The starting design is a 112-residue nanobody that sits against a helical stretch of EthD, the ethyl tert-butyl ether degradation protein from Pseudomonadota.

Starting design: EVQLVESGGGLVQAGGSLRLSCVASGIFANLDFMAWYRQPPGNERDWVATIVRSVTAYADSVKGRFTVSRDNAKNTLYLQMNSLEPEDTATYYCWDVDKNIWGQGTLVTVSS

Target: MFIRCAFFQGNVKPGMEDAFNRYIRDNLVPLWTRFPGAQEVRVLRQVESDVADPHFGMVLSVRYPSREAIEIALASEVRMKSKEVSKDMIAMFDGTVFHTVFSADEYALPTD

The predicted pose of the binder on its target:
């Protein structure tokens, strides 16, 4: 399986944390969860790190069954809409955004 | 530093065809993640088509009539528009989705 992440390296602008979080919840999560082929959407917020850098103000993580499913999602109308809507979120953020695709293996936990 | 320049717009009668071009320039020009939008007079921009590497997607209103393609050797994105209708009248824009760079637009007028 594959996981595409958007890493928001940096910080939400001072005093904008609540507005940033509300904007994501209300305007972007409804779009991101509708990406075709998406199997799981996670919005991650850094609560601690053992290093000072890099700091990630947010990580968007979306799981897909294949690399082709990622390309279909990225070409979709809902993804185009999400890029348009995300401009206001990015305006509240001081940093850079980059994307990484991971191949991932999942392992069942022991029952005991 | 990346610039996008659209051309090929003009006046055409209903049922006619036009091919729009979008030439990308600059040392980081890349046509892997491109889209076409249109803005009808007095209205907001509407999504038309997207190309992500080899995957294409189209708005329902243009499916079967419009085709997006590119020629990487010429750094050129194309929109072939067939069976044009008066409702297709708009300024057409190309968009580099990941760099968030728009062209200046080219006007298409479809007369009845």
């Amino acid at each position: 399986m594959f996981i595409r992440c958007a890493f928001f390296q940096g910080n939400v602008k001072p005093g904008m944390e609540d507005a940033f979080n509300r904007y994501i919840r209300d305007n972007l999560v409804p779009l991101w969860t509708r990406f075709p082929g998406a199997q799981e959407v996670r919005v991650l917020r850094q609560v601690e790190s053992d290093v000072a850098d890099p700091h990630f103000g947010m990580v968007l993580s979306v799981r897909y069954p294949s690399r082709e499913a990622i390309e279909i999602a990225l070409a979709s109308e809902v993804r185009m809409k999400s890029k348009e809507v995300s401009k206001d979120m990015i305006a509240m953020f001081d940093g850079t955004v980059f994307h990484t695709v991971f191949s991932a293996d999942e392992y069942a936990l022991p029952t005991d | 530093e990346v610039q996008l320049v659209e051309s090929g717009g003009g006046l055409v009668q209903a049922g006619g065809s036009l091919r729009l071009s979008c030439v990308a320039s600059g040392i980081f020009a890349n046509l892997d993640f491109m889209a076409w939008y249109r803005q009808p007079p007095g209205n907001e921009r509407d999504w038309v088509a997207t190309i992500v590497r080899s995957v294409t997607a189209y708005a329902d209103s243009v499916k079967g009539r419009f085709t997006v393609s590119r020629d990487n050797a010429k750094n050129t994105l194309y929109l072939q528009m067939n069976s044009l209708e008066p409702e297709d009248t708009a300024t057409y824009y190309c968009w580099d989705v990941d760099k968030n760079i728009w062209g200046q637009g080219t006007l298409v007028t479809v007369s009845s």

Every binding outcome here comes from a predicted interface, so structures and results are computed, not measured. Numbering is sequential along each chain and follows no antibody scheme.

The binder's CDR2 covers one end of the site. Its R53 forms a salt bridge with target E71, V52 rests on E71, L74 and A75, and V55 lies against E71 and I72. Binder T50 and A57 both meet target A75, and T50 also reaches M80. In the framework, W47 leans on target E77 and M80, while Y37 hydrogen-bonds to E84. From CDR3, V97 contacts target M80 and K83, and D98 pairs with R79.

If S54R is applied to the binder, predicted binding stays about flat. The CDR2 serine only grazes target E71, and the arginine finds no lasting partner despite that nearby acid. Binder Y37 also loses its packing against target E84. The starting design stays.

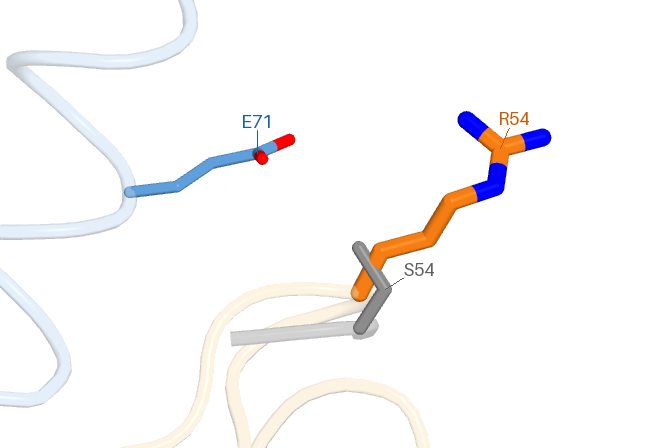
S54R beside target E71, with the old side chain in gray, the new one in orange and the target residue in blue. Dashes in these pictures mark polar contacts in a single prediction; the discussion ignores those that don't recur across predictions.

The R53D mutant seems, by prediction, to bind far less strongly than the starting design, and it has no reliable pose. The swap replaces the salt-bridge partner of target E71 with an acid, probably turning attraction into repulsion.

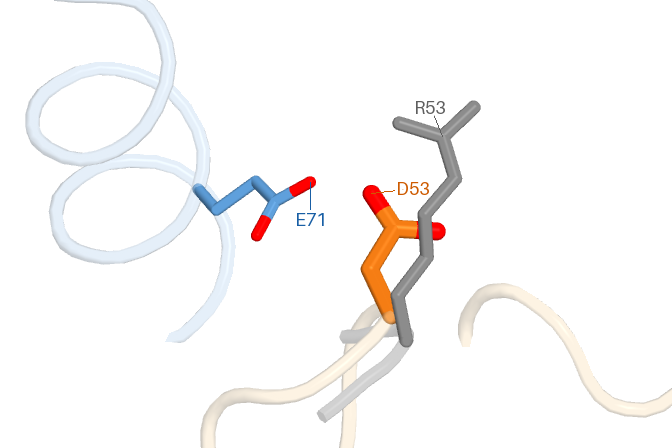
R53D laid onto the earlier design's pose, near target E71.

Against the target, A57M is predicted to perform on par with the starting design. The CDR2 alanine touches only target A75, whereas methionine extends to I72 and S76 as well. The wider contact brings no clear benefit, and A57 stays.

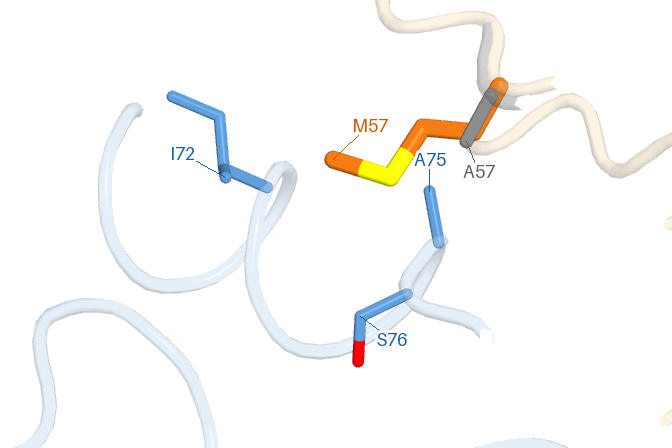
A57M with target I72, A75 and S76.

If you make R53E/N100G, computed binding goes down. Binder E53 still lies against target E71, but now sets one negative charge beside another. In CDR3, glycine gives up the faint contact of N100 with target K87, while binder F33 settles onto L74. Repulsion would agree with the R53D result, though this pair does not separate the two swaps.

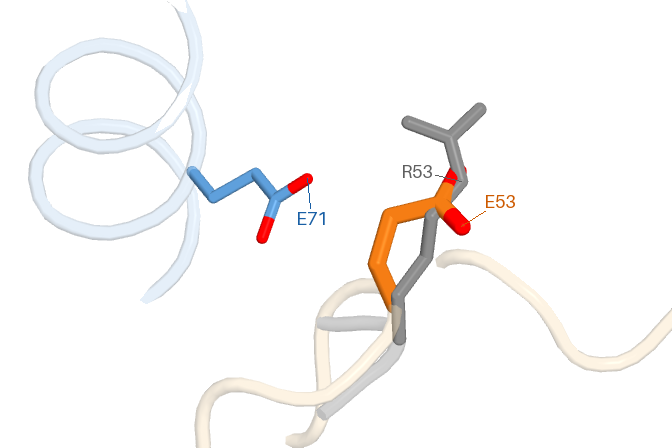
The R53E swap next to target E71.

With A35W applied, predicted binding falls steeply. Binder A35, in CDR1, just brushes target M80, and the tryptophan mutant cannot be placed with confidence. There is probably too little room here for a large ring.

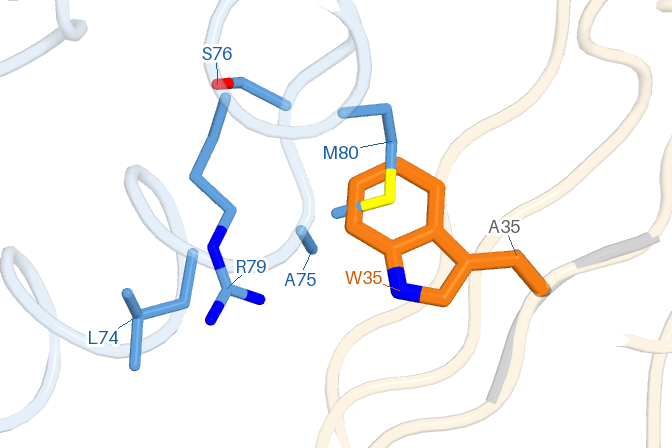
A35W laid onto the earlier design's pose, with target L74, A75, S76, R79 and M80.

It seems that T50V binds far more weakly in the model than the starting design. The threonine lies against target A75 and M80, and with valine no dependable pose emerges. Valine is nearly the same shape but has a methyl in place of the hydroxyl, which suggests that the polar group matters.

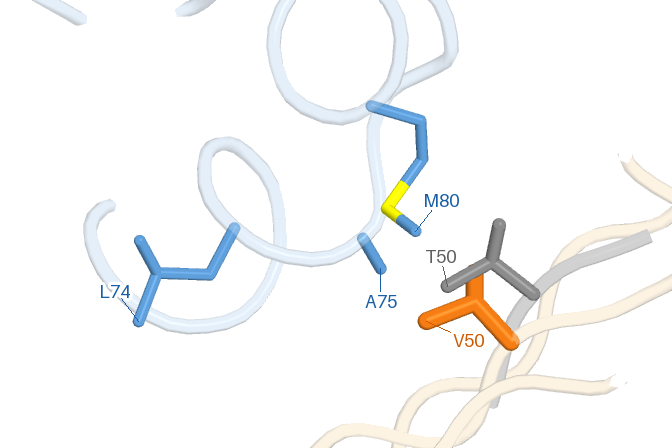
T50V among target L74, A75 and M80.

T50L also performs far worse than the starting design in prediction. The contacts with target A75 and M80 give way to an uncertain placement. Leucine removes the hydroxyl and adds bulk, so more hydrophobic surface appears to be no substitute for threonine.

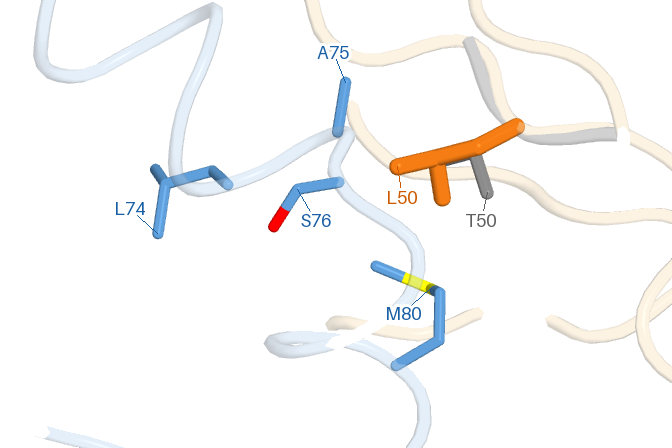
T50L laid onto the earlier design's pose, with target L74, A75, S76 and M80.

Make T50A/V52Y, and expected binding drops sharply. The original residues together cover target E71, L74, A75 and M80, while the mutant has no convincing docked position. Alanine again removes the hydroxyl and tyrosine adds a large ring nearby, so either swap or both could be responsible.

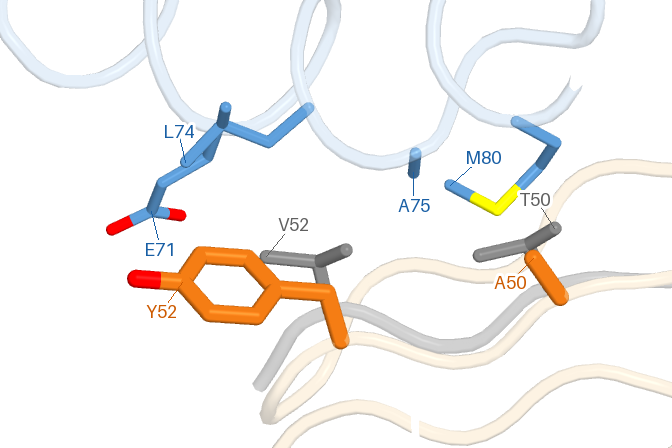
T50A/V52Y with target E71, L74, A75 and M80.

If W95R is applied, modelled binding goes far down. This CDR3 tryptophan only skims target M80, K83 and E84, yet the arginine mutant has no settled pose. Such light contacts do not explain the loss. The ring may instead support the binder's own surface.

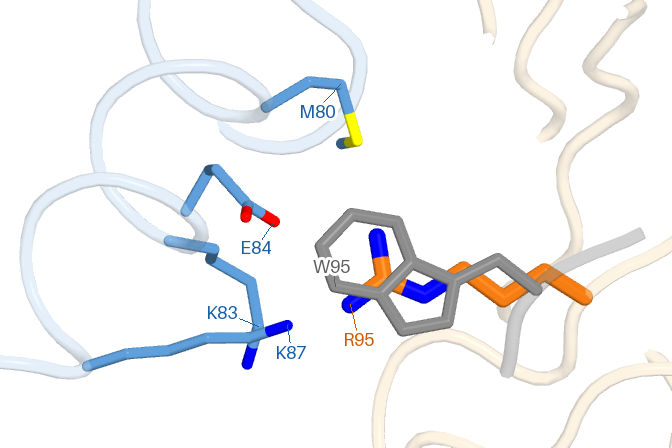
W95R facing target M80, K83, E84 and K87.

The F33Y mutant appears, by prediction, to bind more strongly than the starting design. In CDR1, phenylalanine hardly reaches target L74, whereas tyrosine rests against it and hydrogen-bonds to its backbone. The added hydroxyl probably anchors a ring that was only loosely engaged. F33Y is carried forward as the best design so far.

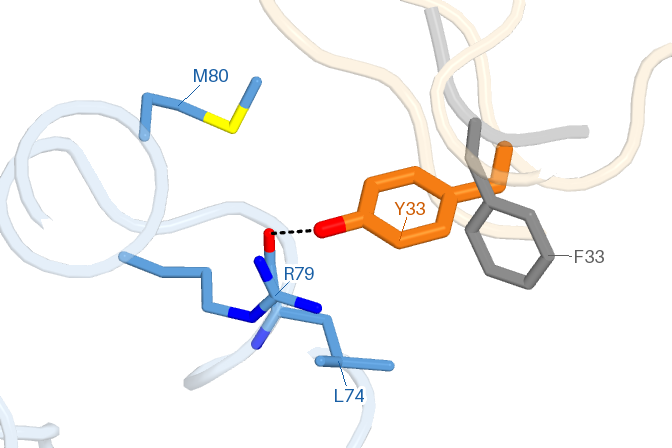
F33Y with target L74, R79 and M80.

On this new background, T50V is predicted to perform far worse than the best design so far. This time there is a pose to inspect: threonine contacts target A75, and valine contacts both A75 and M80. Lost packing is therefore an unlikely cause, and suspicion again falls on the missing hydroxyl.

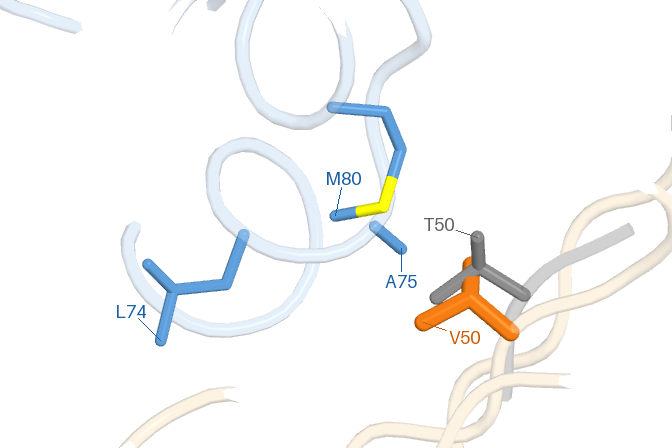
T50V beside target L74, A75 and M80.

If you make Y33R/S54G, computed binding goes down a long way, and no trustworthy pose remains. Binder Y33 had held target L74 through packing and a backbone hydrogen bond, while S54 had no stable contact. Losing the tyrosine is the likelier cause, although glycine could also loosen CDR2.

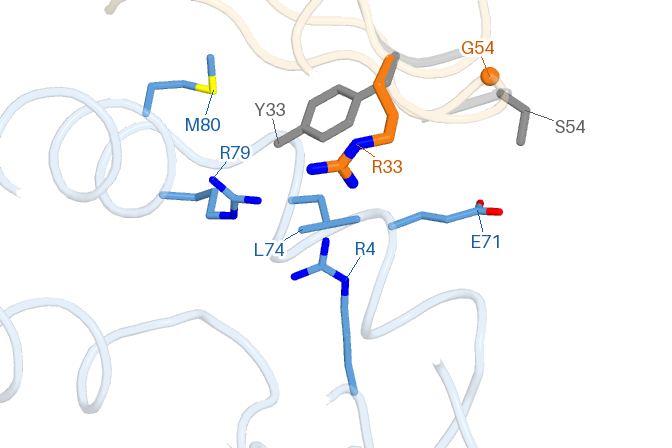
Y33R/S54G laid onto the earlier design's pose, with target R4, E71, L74, R79 and M80.

When T50S/N100D is applied, predicted binding goes up. Serine keeps the hydroxyl and drops the methyl, staying against target A75 and now hydrogen-bonding to its backbone. Binder N100 had no steady partner, but D100 forms a salt bridge with target K87. Elsewhere, binder D98 regains its bridge to target R79, absent from the F33Y model, while Y33 loses its bond and packing with L74. Both swaps make plausible contributions, and neither can take the credit alone. Both join F33Y in the best design so far.

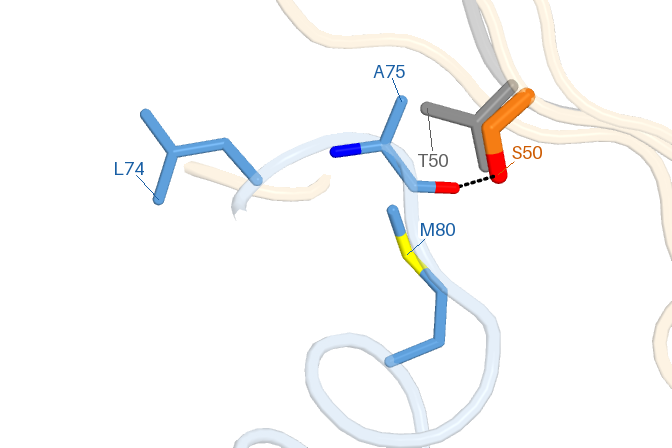
The T50S swap with target L74, A75 and M80.

It seems that V97Y binds far less strongly in the model than the best design so far. Valine fits against target M80 and K83. Tyrosine keeps M80, reaches R79 and hydrogen-bonds to the L74 backbone, but it leaves K83, and binder D98 loses its bridge to R79. The new bond apparently cannot make up for forcing a long ring into a spot suited to a compact side chain.

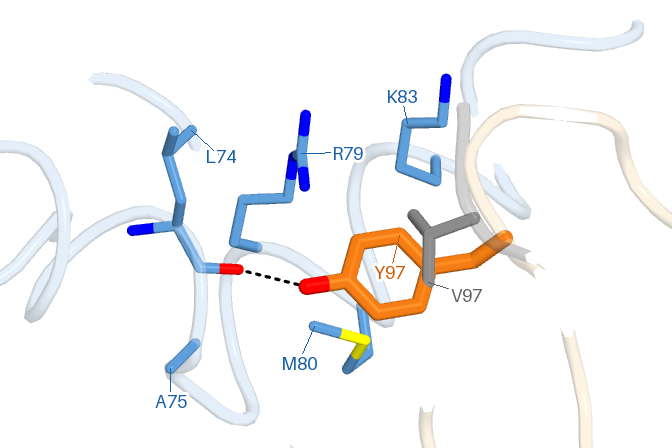
V97Y among target L74, A75, R79, M80 and K83.

Against the target, Y33F/R53N is predicted to perform about as well as the best design so far. Binder Y33 is only marginally in touch with target L74 on this background, and phenylalanine makes no lasting contact. N53 stays against target E71, with a hydrogen bond replacing the salt bridge. A neutral donor may thus be enough there, unless the swaps offset each other. Neither is kept.

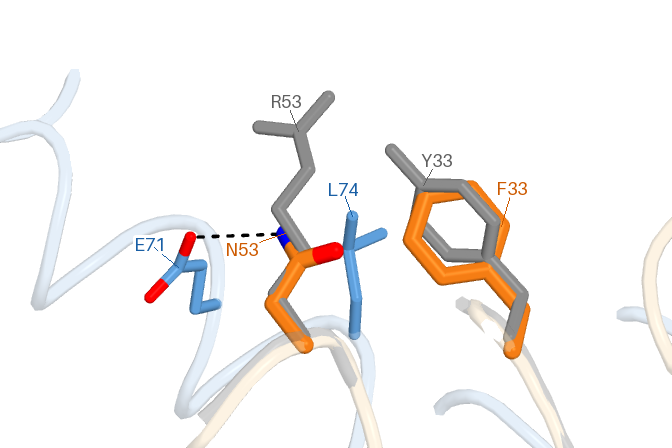
Y33F/R53N with target E71 and L74.

If you make V52Y alone, expected binding goes up. Valine touches target E71, L74 and A75, while tyrosine lies on just E71 and L74. Binder Y33 recovers its packing and backbone bond with L74 and adds a hydrogen bond to target R79. Meanwhile, binder D98 loses its bridge to R79, and R53 stops packing against E71 but keeps its salt bridge. The gain may come from the two tyrosines settling together around L74. It also points to T50A as the trouble in T50A/V52Y, although the background differs. V52Y is carried forward.

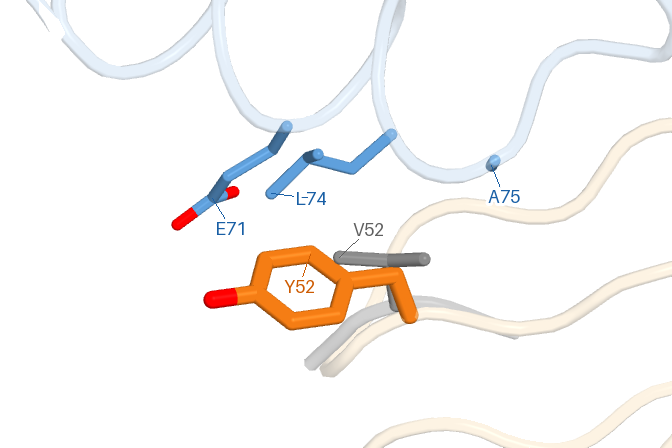
V52Y against target E71, L74 and A75.

If A35R is applied, predicted binding falls far below that of the best design so far. Alanine sits at the fringe of target M80, and the arginine mutant yields no credible pose. Tryptophan and arginine differ in chemistry but are both large, so crowding is the simplest reading.

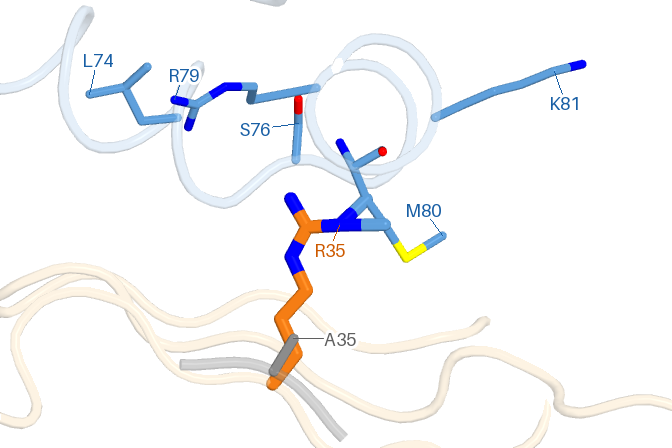
A35R laid onto the earlier design's pose, with target L74, S76, R79, M80 and K81.

The V55L mutant seems, by prediction, to bind less strongly than the best design so far. Valine here contacts target E71, I72 and A75. Leucine keeps the first two but loses A75, which binder Y52 picks up. The shorter, beta-branched side chain probably fits this helix surface more closely, and V55 stays.

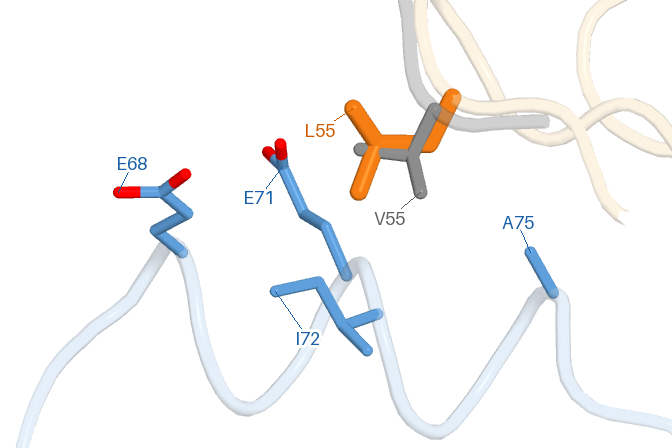
V55L with target E68, E71, I72 and A75.

The best design overall is F33Y/T50S/V52Y/N100D. It is predicted to bind far better than the starting design, and its interface is modelled with confidence.

Final design: EVQLVESGGGLVQAGGSLRLSCVASGIFANLDYMAWYRQPPGNERDWVASIYRSVTAYADSVKGRFTVSRDNAKNTLYLQMNSLEPEDTATYYCWDVDKDIWGQGTLVTVSS

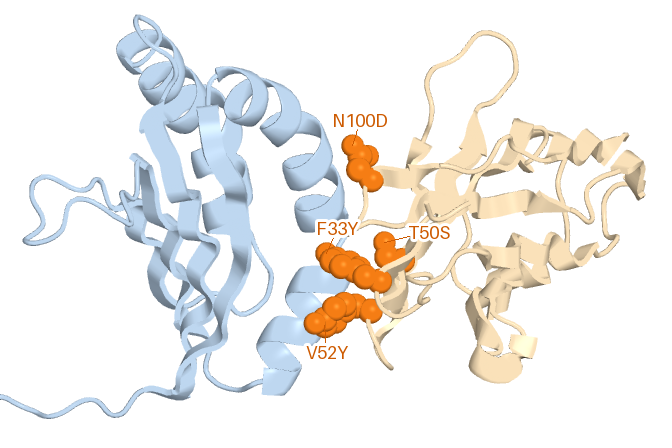
The whole final complex, with the target in pale blue, the binder in pale orange and the side chains that differ from the start as orange spheres.

For this target, the predictions favor a binder that covers the hydrophobic patch of L74, A75 and M80 while offering hydroxyls to its backbone. Tyrosine at binder position 33 bonds to the target's L74 backbone and to R79, and a second tyrosine at 52 covers E71 and L74. Position 50 appears to need a small side chain with a hydroxyl: threonine serves, and serine bonds to the backbone of target A75. Compact valines suit binder positions 55 and 97. Framework Y37 and W47 complete the surface over target E84, E77 and M80, though neither is tested by a swap.

Around that patch, the predictions favor complementary polar groups. Binder position 53 suits arginine, or perhaps a neutral donor, facing target E71, even though R53 also lies near the like-charged target R67. An aspartate at binder position 100 pairs with target K87, with a benefit seen only alongside T50S. The swaps to avoid are acids at 53, nonpolar residues at 50, bulky residues at 35, leucine at 55, tyrosine at 97, and arginine at 95 and probably at 33. Extra contact alone, as with methionine at 57, does not ensure stronger predicted binding.